# Shaping an antibody against a bacterial transcriptional regulator

The target was a bacterial two-component transcriptional regulator of the winged helix family, possibly just one domain of it.

Target sequence: MAQKQSKILIVENDLPVAHTLELKLSKAGYLTKVVTDGEEALVTLEKEKYDLILLDLVLPKMDGFDFLAKLSSNKFAPRVLVLTNLSQDEDVKRAKDLGAEHYYIKANTPIVKVVDKIQELLG

The site considered here spanned helices rich in charged residues, with hydrophobic side chains among them, and an adjoining loop. The binder was an antibody Fv, initially without a reliably predicted position on the target.

Starting design: VH: DVQLQESGPGLVKPSQSLSLTCTVTGYSLNPLNQLNWIRQFPGNKLEWMGYIILERYLYYNPSLKSRISITRDTSKNQFFLQLNSVTTEDTATYYCAILQSDFDYWGQGTLVTVSA VL: DIVLTQSPTIMSVSPGEKVTLTCSASSSVLSMFMYWYQQKPGSSPKVWIYSHSNLASGVPARFSGSGSGTSYSLTISSMEAEDAASYFCLQDYGSGKTFGGGTKLELK

Predicted complex (target, then binder):
């Protein structure tokens, strides 16, 4: 079997953060794509298969909660990790109830910790 | 066996509120279920009215947004429709439905007639 | 607001004939959010094809779905009497769900 690089969709409208994630994940051996809102994310998922979504909840147009709700009605959704500045317990519970596997708060989480977790999940 | 059953008045006067209950048996509602109300007009046109997912996450048809309220009671395995300020144009068969991507469960439908 | 248009409203088909039902959208719909529902007289609708091309459980293999963007189709390779029903497309991509107006499929 040919070894394929796992592919990660980064949904983040803060481009400096998105580009840092893209750089770190690319150095860790992953293919990445950056999109900046939930609508663009859905379009991208229609066209290409992804192994994991790294999701900010605060997005223009379709926010991350609306995006998760759309995916929750769809059988083919990839795994989701949340990386966001929303820090209330209610936000964490809502995202996890909608199918987010892990939840990280940007202000409290070094990017390397997120990359390490992704390597743990995808290998 | 999963069953959804709509209940409520079959006749409502104009300007009043239409209130329906959906009772679910044979299936325990979970937070990811989309709990929908759909109506079918004379002439067979279907209209999605709205759904609730989790108690706080509501989606309404924009044409009904000012008049509609959907709520749920997880302890009774029920969810509810309220449509305010009805007119004769709201006469339809009302369905409750749990919509998943590859399966759905629908009630049998209940006819609600809006008439003076 | 994505409007779905189905034509014709009624289609009569002989046993064994190929049937194609169409659904046109007023703007592009991602195919993973396009659905088909079957409804027989006196019954509620039920999902027939989900995410534009996947058959729901129990749907005969003679059915198929296809399409993308603004144009979607449901095909029956060989019409059978039990296939006589109304068929509705539904989109769940826009700000809310919308149904097409339906096509009543009748056996000739």

All structures and effects on binding were computed rather than measured, so they are plausible estimates at best. Binder residues carry HC (heavy chain) or LC (light chain) and are numbered sequentially along each chain. Each variant was built on and compared with the working design, the best so far.

## 1. HC Ser101 and LC Phe33

The first variant put lysine in place of HC Ser101 and glutamate in place of LC Phe33. Without a settled pose, neither original residue had assignable contacts. Predicted affinity was lower, and the starting design stayed. The pose remained too uncertain to explain why.

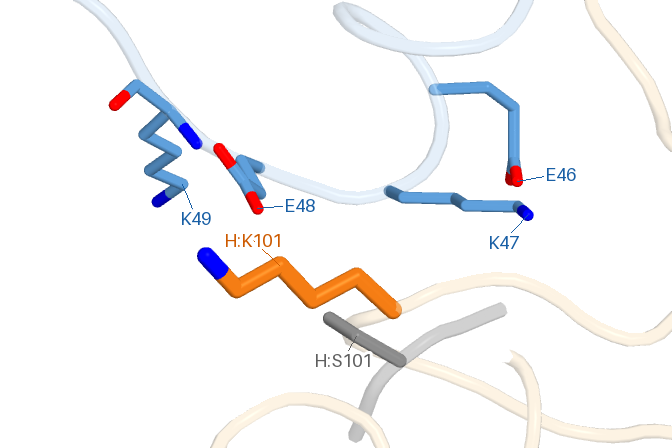
Lysine (orange) in place of HC Ser101 (gray), with target Glu46 to Lys49 (blue) and the old binder overlaid on the new pose. Each close-up shows one of several predicted models, with close polar atoms joined by dashes; the text follows the consensus of the predictions, so the two can differ.

## 2. HC Ile53 and HC Ser101

Threonine went in place of HC Ile53 and arginine in place of HC Ser101, both without known partners. The modelled interaction got weaker, and the swaps were dropped. No dependable contacts emerged.

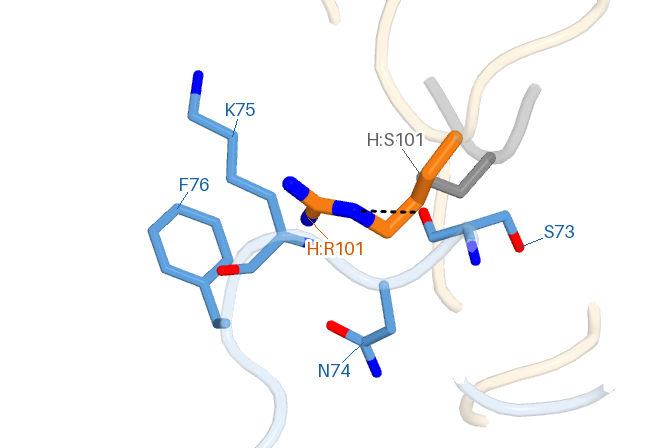
Arginine in place of HC Ser101, with target Ser73 to Phe76.

## 3. HC Ser101 and LC Tyr35

Arginine in place of HC Ser101 returned, now with tryptophan in place of LC Tyr35, whose contacts were equally unknown. This pair came out behind in the prediction, still without a settled pose. Positive charge at HC 101 may have been unwelcome, but it was never tested alone.

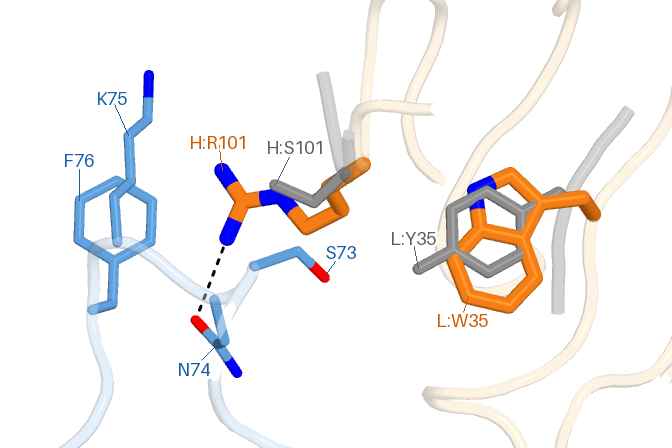
Arginine in place of HC Ser101 and tryptophan in place of LC Tyr35, with target Ser73 to Phe76.

## 4. HC Tyr59 and HC Ser101

Next came phenylalanine in place of HC Tyr59 and threonine in place of HC Ser101, neither with established contacts. Predicted affinity was about the same. These conservative swaps left the pose unresolved and were not kept.

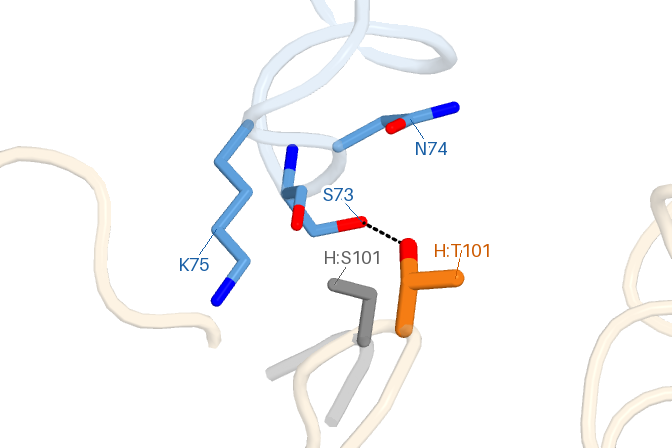
Threonine in place of HC Ser101, with target Ser73, Asn74 and Lys75.

## 5. LC Met32

Asparagine in place of LC Met32 made a hydrophobic side chain of unknown role shorter and polar. The swap was expected to reduce affinity, so methionine stayed. Its length or hydrophobicity may have mattered, though the pose was still unreliable.

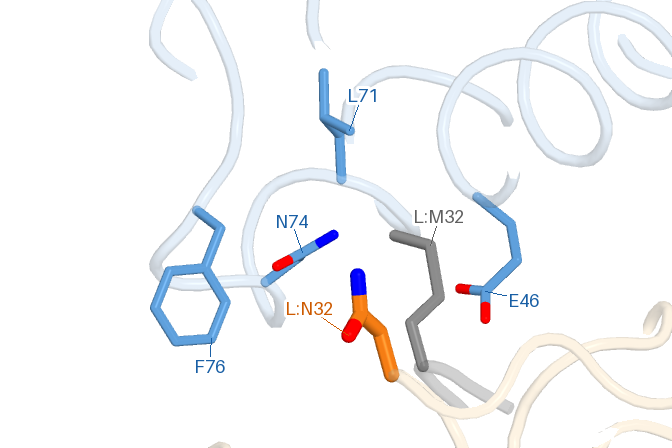
Asparagine in place of LC Met32, with target Glu46, Leu71, Asn74 and Phe76.

## 6. HC Asn33 and LC Tyr93

Leucine went in place of both HC Asn33 and LC Tyr93, whose partners were undetermined. The variant came out roughly level in the prediction and was set aside, its placement still unclear.

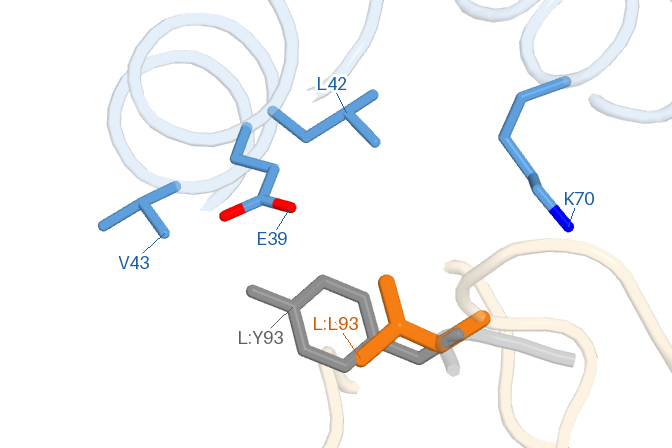
Leucine in place of LC Tyr93, with target Glu39, Leu42, Val43 and Lys70.

## 7. HC Ile53 and LC Tyr50

This variant had tyrosine in place of HC Ile53 and glutamate in place of the framework residue LC Tyr50. Neither original had trustworthy contacts. The modelled interaction hardly changed, no firm pose appeared, and the working design stood.

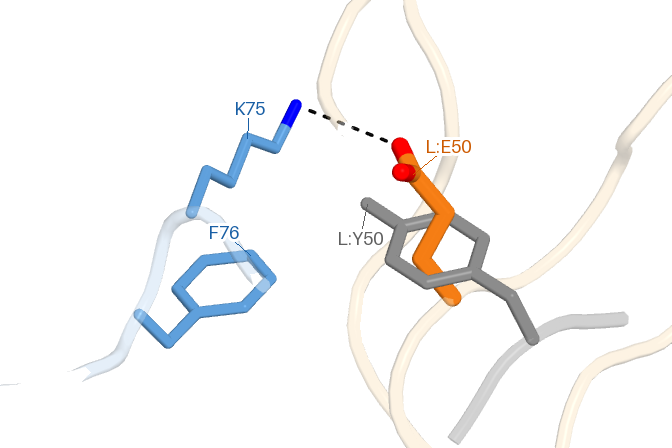
Glutamate in place of LC Tyr50, with target Lys75 and Phe76.

## 8. HC Ile53 and LC Asn54

Histidine in place of HC Ile53 accompanied isoleucine in place of LC Asn54, again with no known prior contacts. Predicted affinity fell and both were discarded. The uncertain structure offered no reason.

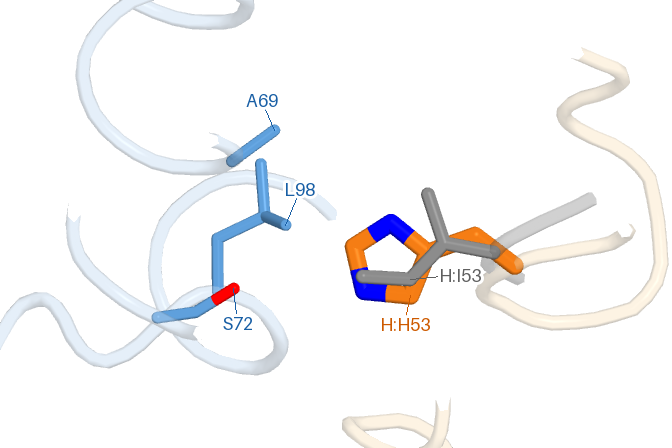
Histidine in place of HC Ile53, with target Ala69, Ser72 and Leu98.

## 9. LC Asp92

Arginine in place of LC Asp92 reversed the charge of a residue with no identified partner. The modelled interaction weakened, so aspartate remained. Repulsion from a target lysine was one possibility, but the pose was too doubtful to show it.

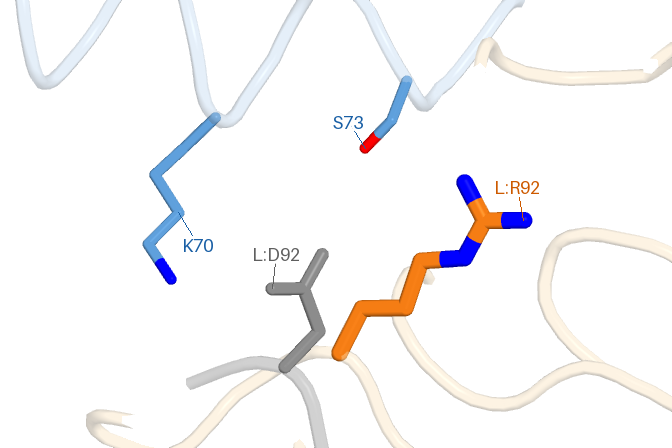
Arginine in place of LC Asp92, with target Lys70 and Ser73.

## 10. HC Ile53 and LC Phe33

Tryptophan in place of HC Ile53 added bulk, while glycine in place of LC Phe33 removed a ring. What the originals touched was unknown. The pair came out behind in the prediction and was dropped, with no reliable contacts to explain it.

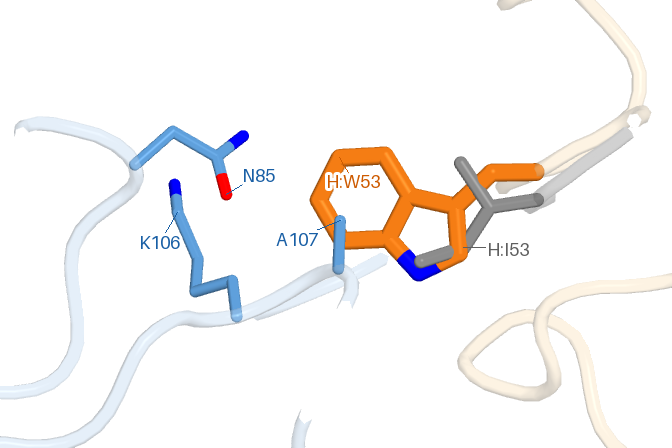
Tryptophan in place of HC Ile53, with target Asn85, Lys106 and Ala107 and the old binder overlaid on the new pose.

## 11. LC Gly94

Lysine went in place of LC Gly94, a CDR-L3 residue without defined contacts. Predicted affinity was higher, and this became the working design. The antibody now had a credible pose, with LC Lys94 forming a salt bridge to target Glu39. Reaching this helix carboxylate with a long, positive side chain probably helped settle the orientation.

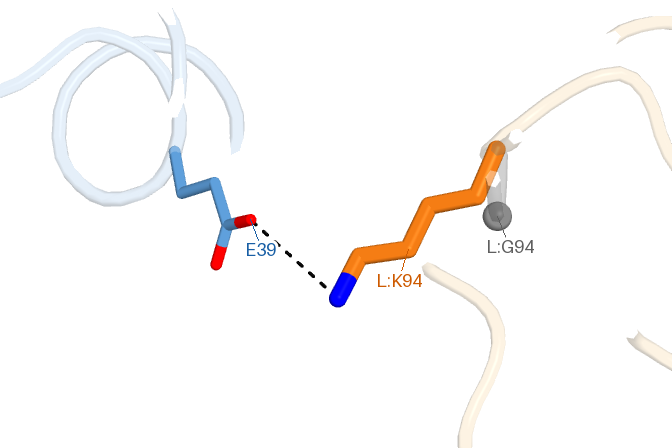
Lysine in place of LC Gly94, with target Glu39.

## 12. HC Arg56 and LC Ser51

Lysine in place of HC Arg56 came with leucine in place of LC Ser51. The arginine had sat near the like charge of target Lys93, and the serine had no consistent partner. The modelled interaction got stronger, and both swaps were carried forward.

LC Leu51, in CDR-L2, rested against target Asn74 and Phe76, while HC Lys56 only grazed target Glu90. LC Met32 gained contact with target Leu45, as did LC Tyr50 with target Lys75. HC Tyr57 lost its hold on target Asp97, and HC Tyr59 left target Ala69. Covering the loop's aromatic ring and easing repulsion could each have helped.

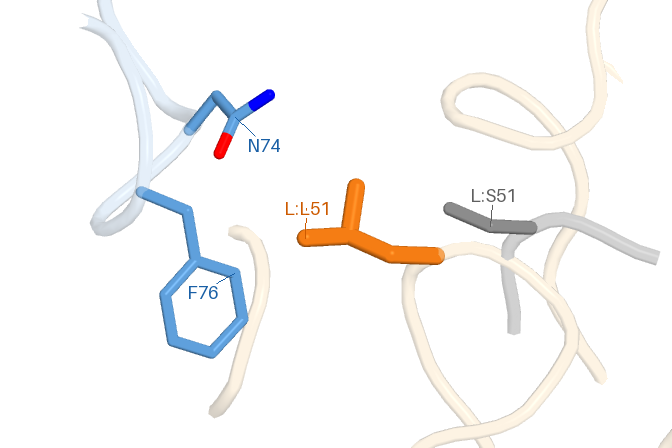
Leucine in place of LC Ser51, with target Asn74 and Phe76.

## 13. HC Leu32 and LC Tyr50

Histidine went in place of HC Leu32, which had lain against target Asp97 and Leu98, and phenylalanine in place of LC Tyr50, which had touched target Lys75 and Phe76. The pair was expected to enhance affinity and joined the working design.

HC His32, in CDR-H1, kept the contact with target Asp97 and hydrogen-bonded to its backbone, which a leucine side chain cannot do. LC Phe50 retained tyrosine's partners, suggesting that the ring sufficed. HC Pro31 also met target Asp97, and the LC Lys94 salt bridge was seen again. The hydrogen bond plausibly contributed, though neither swap was isolated.

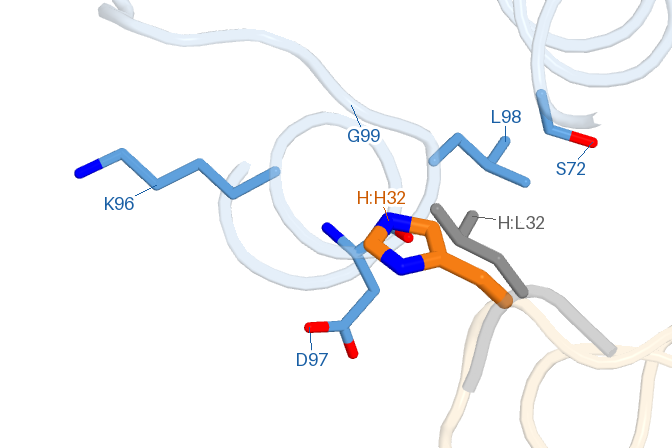
Histidine in place of HC Leu32, with target Ser72 and Lys96 to Gly99.

## 14. HC Leu54 and HC Ser101

Glycine went in place of both HC Leu54 and HC Ser101. The leucine had touched target Arg94, Asp97 and Leu98. The serine had hydrogen-bonded to the backbone of target Ser73 through its own backbone and side chain. This variant came out ahead in the prediction and became the working design.

HC Gly101 kept the backbone bond, while HC Gly54 merely brushed target Asp97. HC His32 added a bond to the backbone of target Lys96, and HC Tyr57 settled against target Phe65 and hydrogen-bonded to target Asp66. LC Met32 lost target Leu45, and the LC Lys94 salt bridge disappeared. Smaller, more flexible residues may have let their neighbours fit more closely.

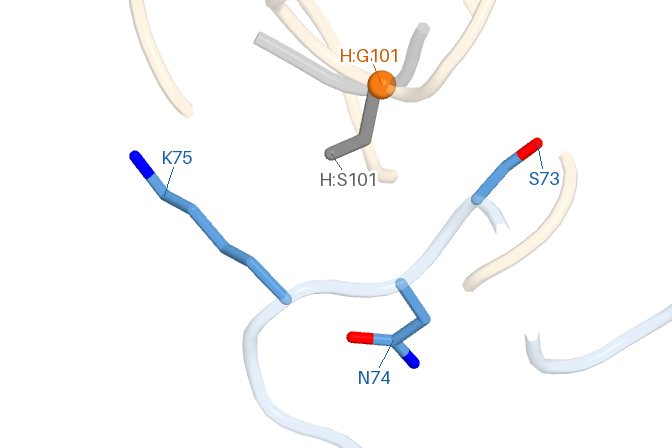
Glycine in place of HC Ser101, with target Ser73, Asn74 and Lys75.

## 15. HC Tyr59 and LC Ser31

Phenylalanine in place of HC Tyr59 was paired with threonine in place of LC Ser31. The tyrosine had skimmed target Lys70, and the serine had hydrogen-bonded to target Glu46 through backbone and hydroxyl. Predicted affinity held steady, and neither swap was kept.

Those contacts survived, which probably explained the tie. Extra packing of LC Thr31 against target Glu46 and LC Met32 against target Leu45 brought no evident benefit.

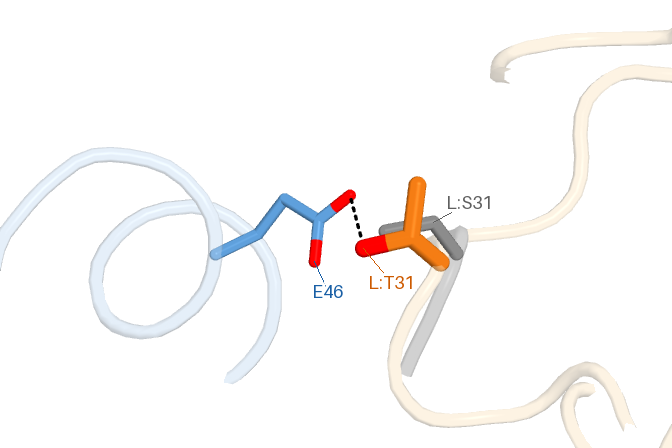
Threonine in place of LC Ser31, with target Glu46.

## 16. HC His32 and LC Ser31

Arginine went in place of HC His32, which had bonded to the backbone of target Lys96 and Asp97, and isoleucine in place of LC Ser31, a partner of target Glu46. The modelled interaction was about as strong, so the working design stayed.

HC Arg32 lost those bonds but lay against target Asp97 and Gly99. LC Ile31 kept its backbone bond and packed against target Glu46. LC Met32 traded target Leu42 for Leu45 and lost its backbone bond to target Glu46. New packing may have offset the missing hydrogen bonds.

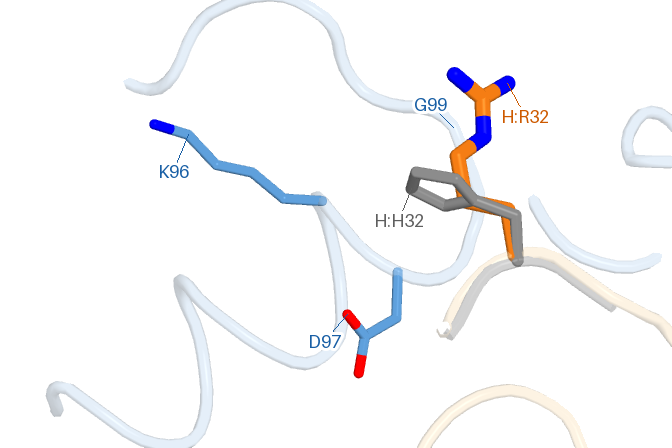
Arginine in place of HC His32, with target Lys96, Asp97 and Gly99.

## 17. HC Gln34 and LC Leu30

Histidine in place of HC Gln34 came with alanine in place of LC Leu30. The glutamine had hydrogen-bonded to target Ser73, and the leucine had covered target Leu42, Val43 and Glu46. Predicted affinity was far lower, and the variant was discarded.

HC His34 bonded to target Ser72 instead, and LC Ala30 scarcely reached target Glu46. HC Tyr57 lost target Phe65, Asp66 and Ala69, although LC Met32 regained target Leu45. Lost helix contacts on both chains probably caused the drop, but the swaps' shares could not be separated.

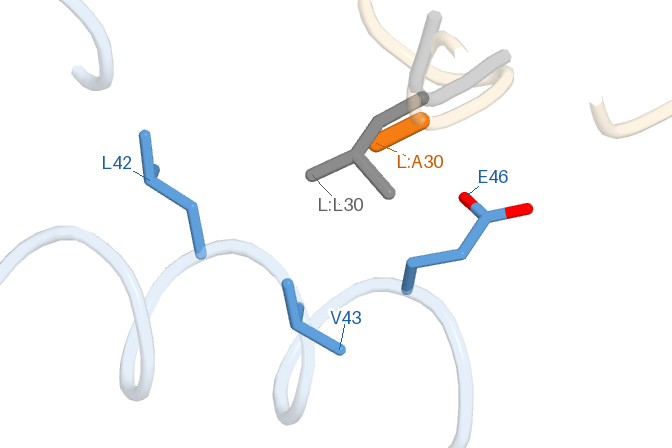
Alanine in place of LC Leu30, with target Leu42, Val43 and Glu46.

## What this target wants from a binder

Variant 14 was the best overall, far ahead of the start in the prediction and with a confidently modelled interface. It carried HC His32, Gly54, Lys56 and Gly101, and LC Phe50, Leu51 and Lys94.

Final design: VH: DVQLQESGPGLVKPSQSLSLTCTVTGYSLNPHNQLNWIRQFPGNKLEWMGYIIGEKYLYYNPSLKSRISITRDTSKNQFFLQLNSVTTEDTATYYCAILQGDFDYWGQGTLVTVSA VL: DIVLTQSPTIMSVSPGEKVTLTCSASSSVLSMFMYWYQQKPGSSPKVWIFLHSNLASGVPARFSGSGSGTSYSLTISSMEAEDAASYFCLQDYKSGKTFGGGTKLELK

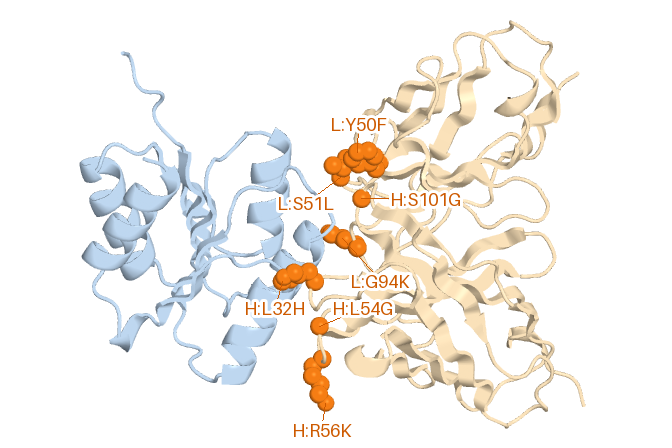
The final complex, with the target pale blue, the binder pale orange and side chains changed from the start as orange spheres.

The predictions favored sizeable hydrophobic side chains at LC 30, 32 and 33 around target Leu42, and a ring at LC 50 with leucine at LC 51 against target Phe76. HC Ile53 and Tyr57 covered target Leu98, with the tyrosine also reaching target Phe65, Asp66 and Ala69.

Around this packing, the favored design paired LC Asp92 with target Lys70 and HC Asp102 with target Lys75. Hydrogen bonds linked HC Gln34 and Gly101 to target Ser73, HC His32 to the backbone of target Lys96 and Asp97, and LC Ser31 and Met32 to target Glu46. HC 32 and LC 31 tolerated alternatives. Lysine at LC 94 raised predicted affinity, although its salt bridge did not persist.

The clearest things to avoid were arginine at LC 92 and asparagine at LC 32, each disfavored alone. Paired swaps argued, less directly, against positive charge at HC 101, removing the ring at LC 33, and shrinking LC Leu30 while replacing HC Gln34.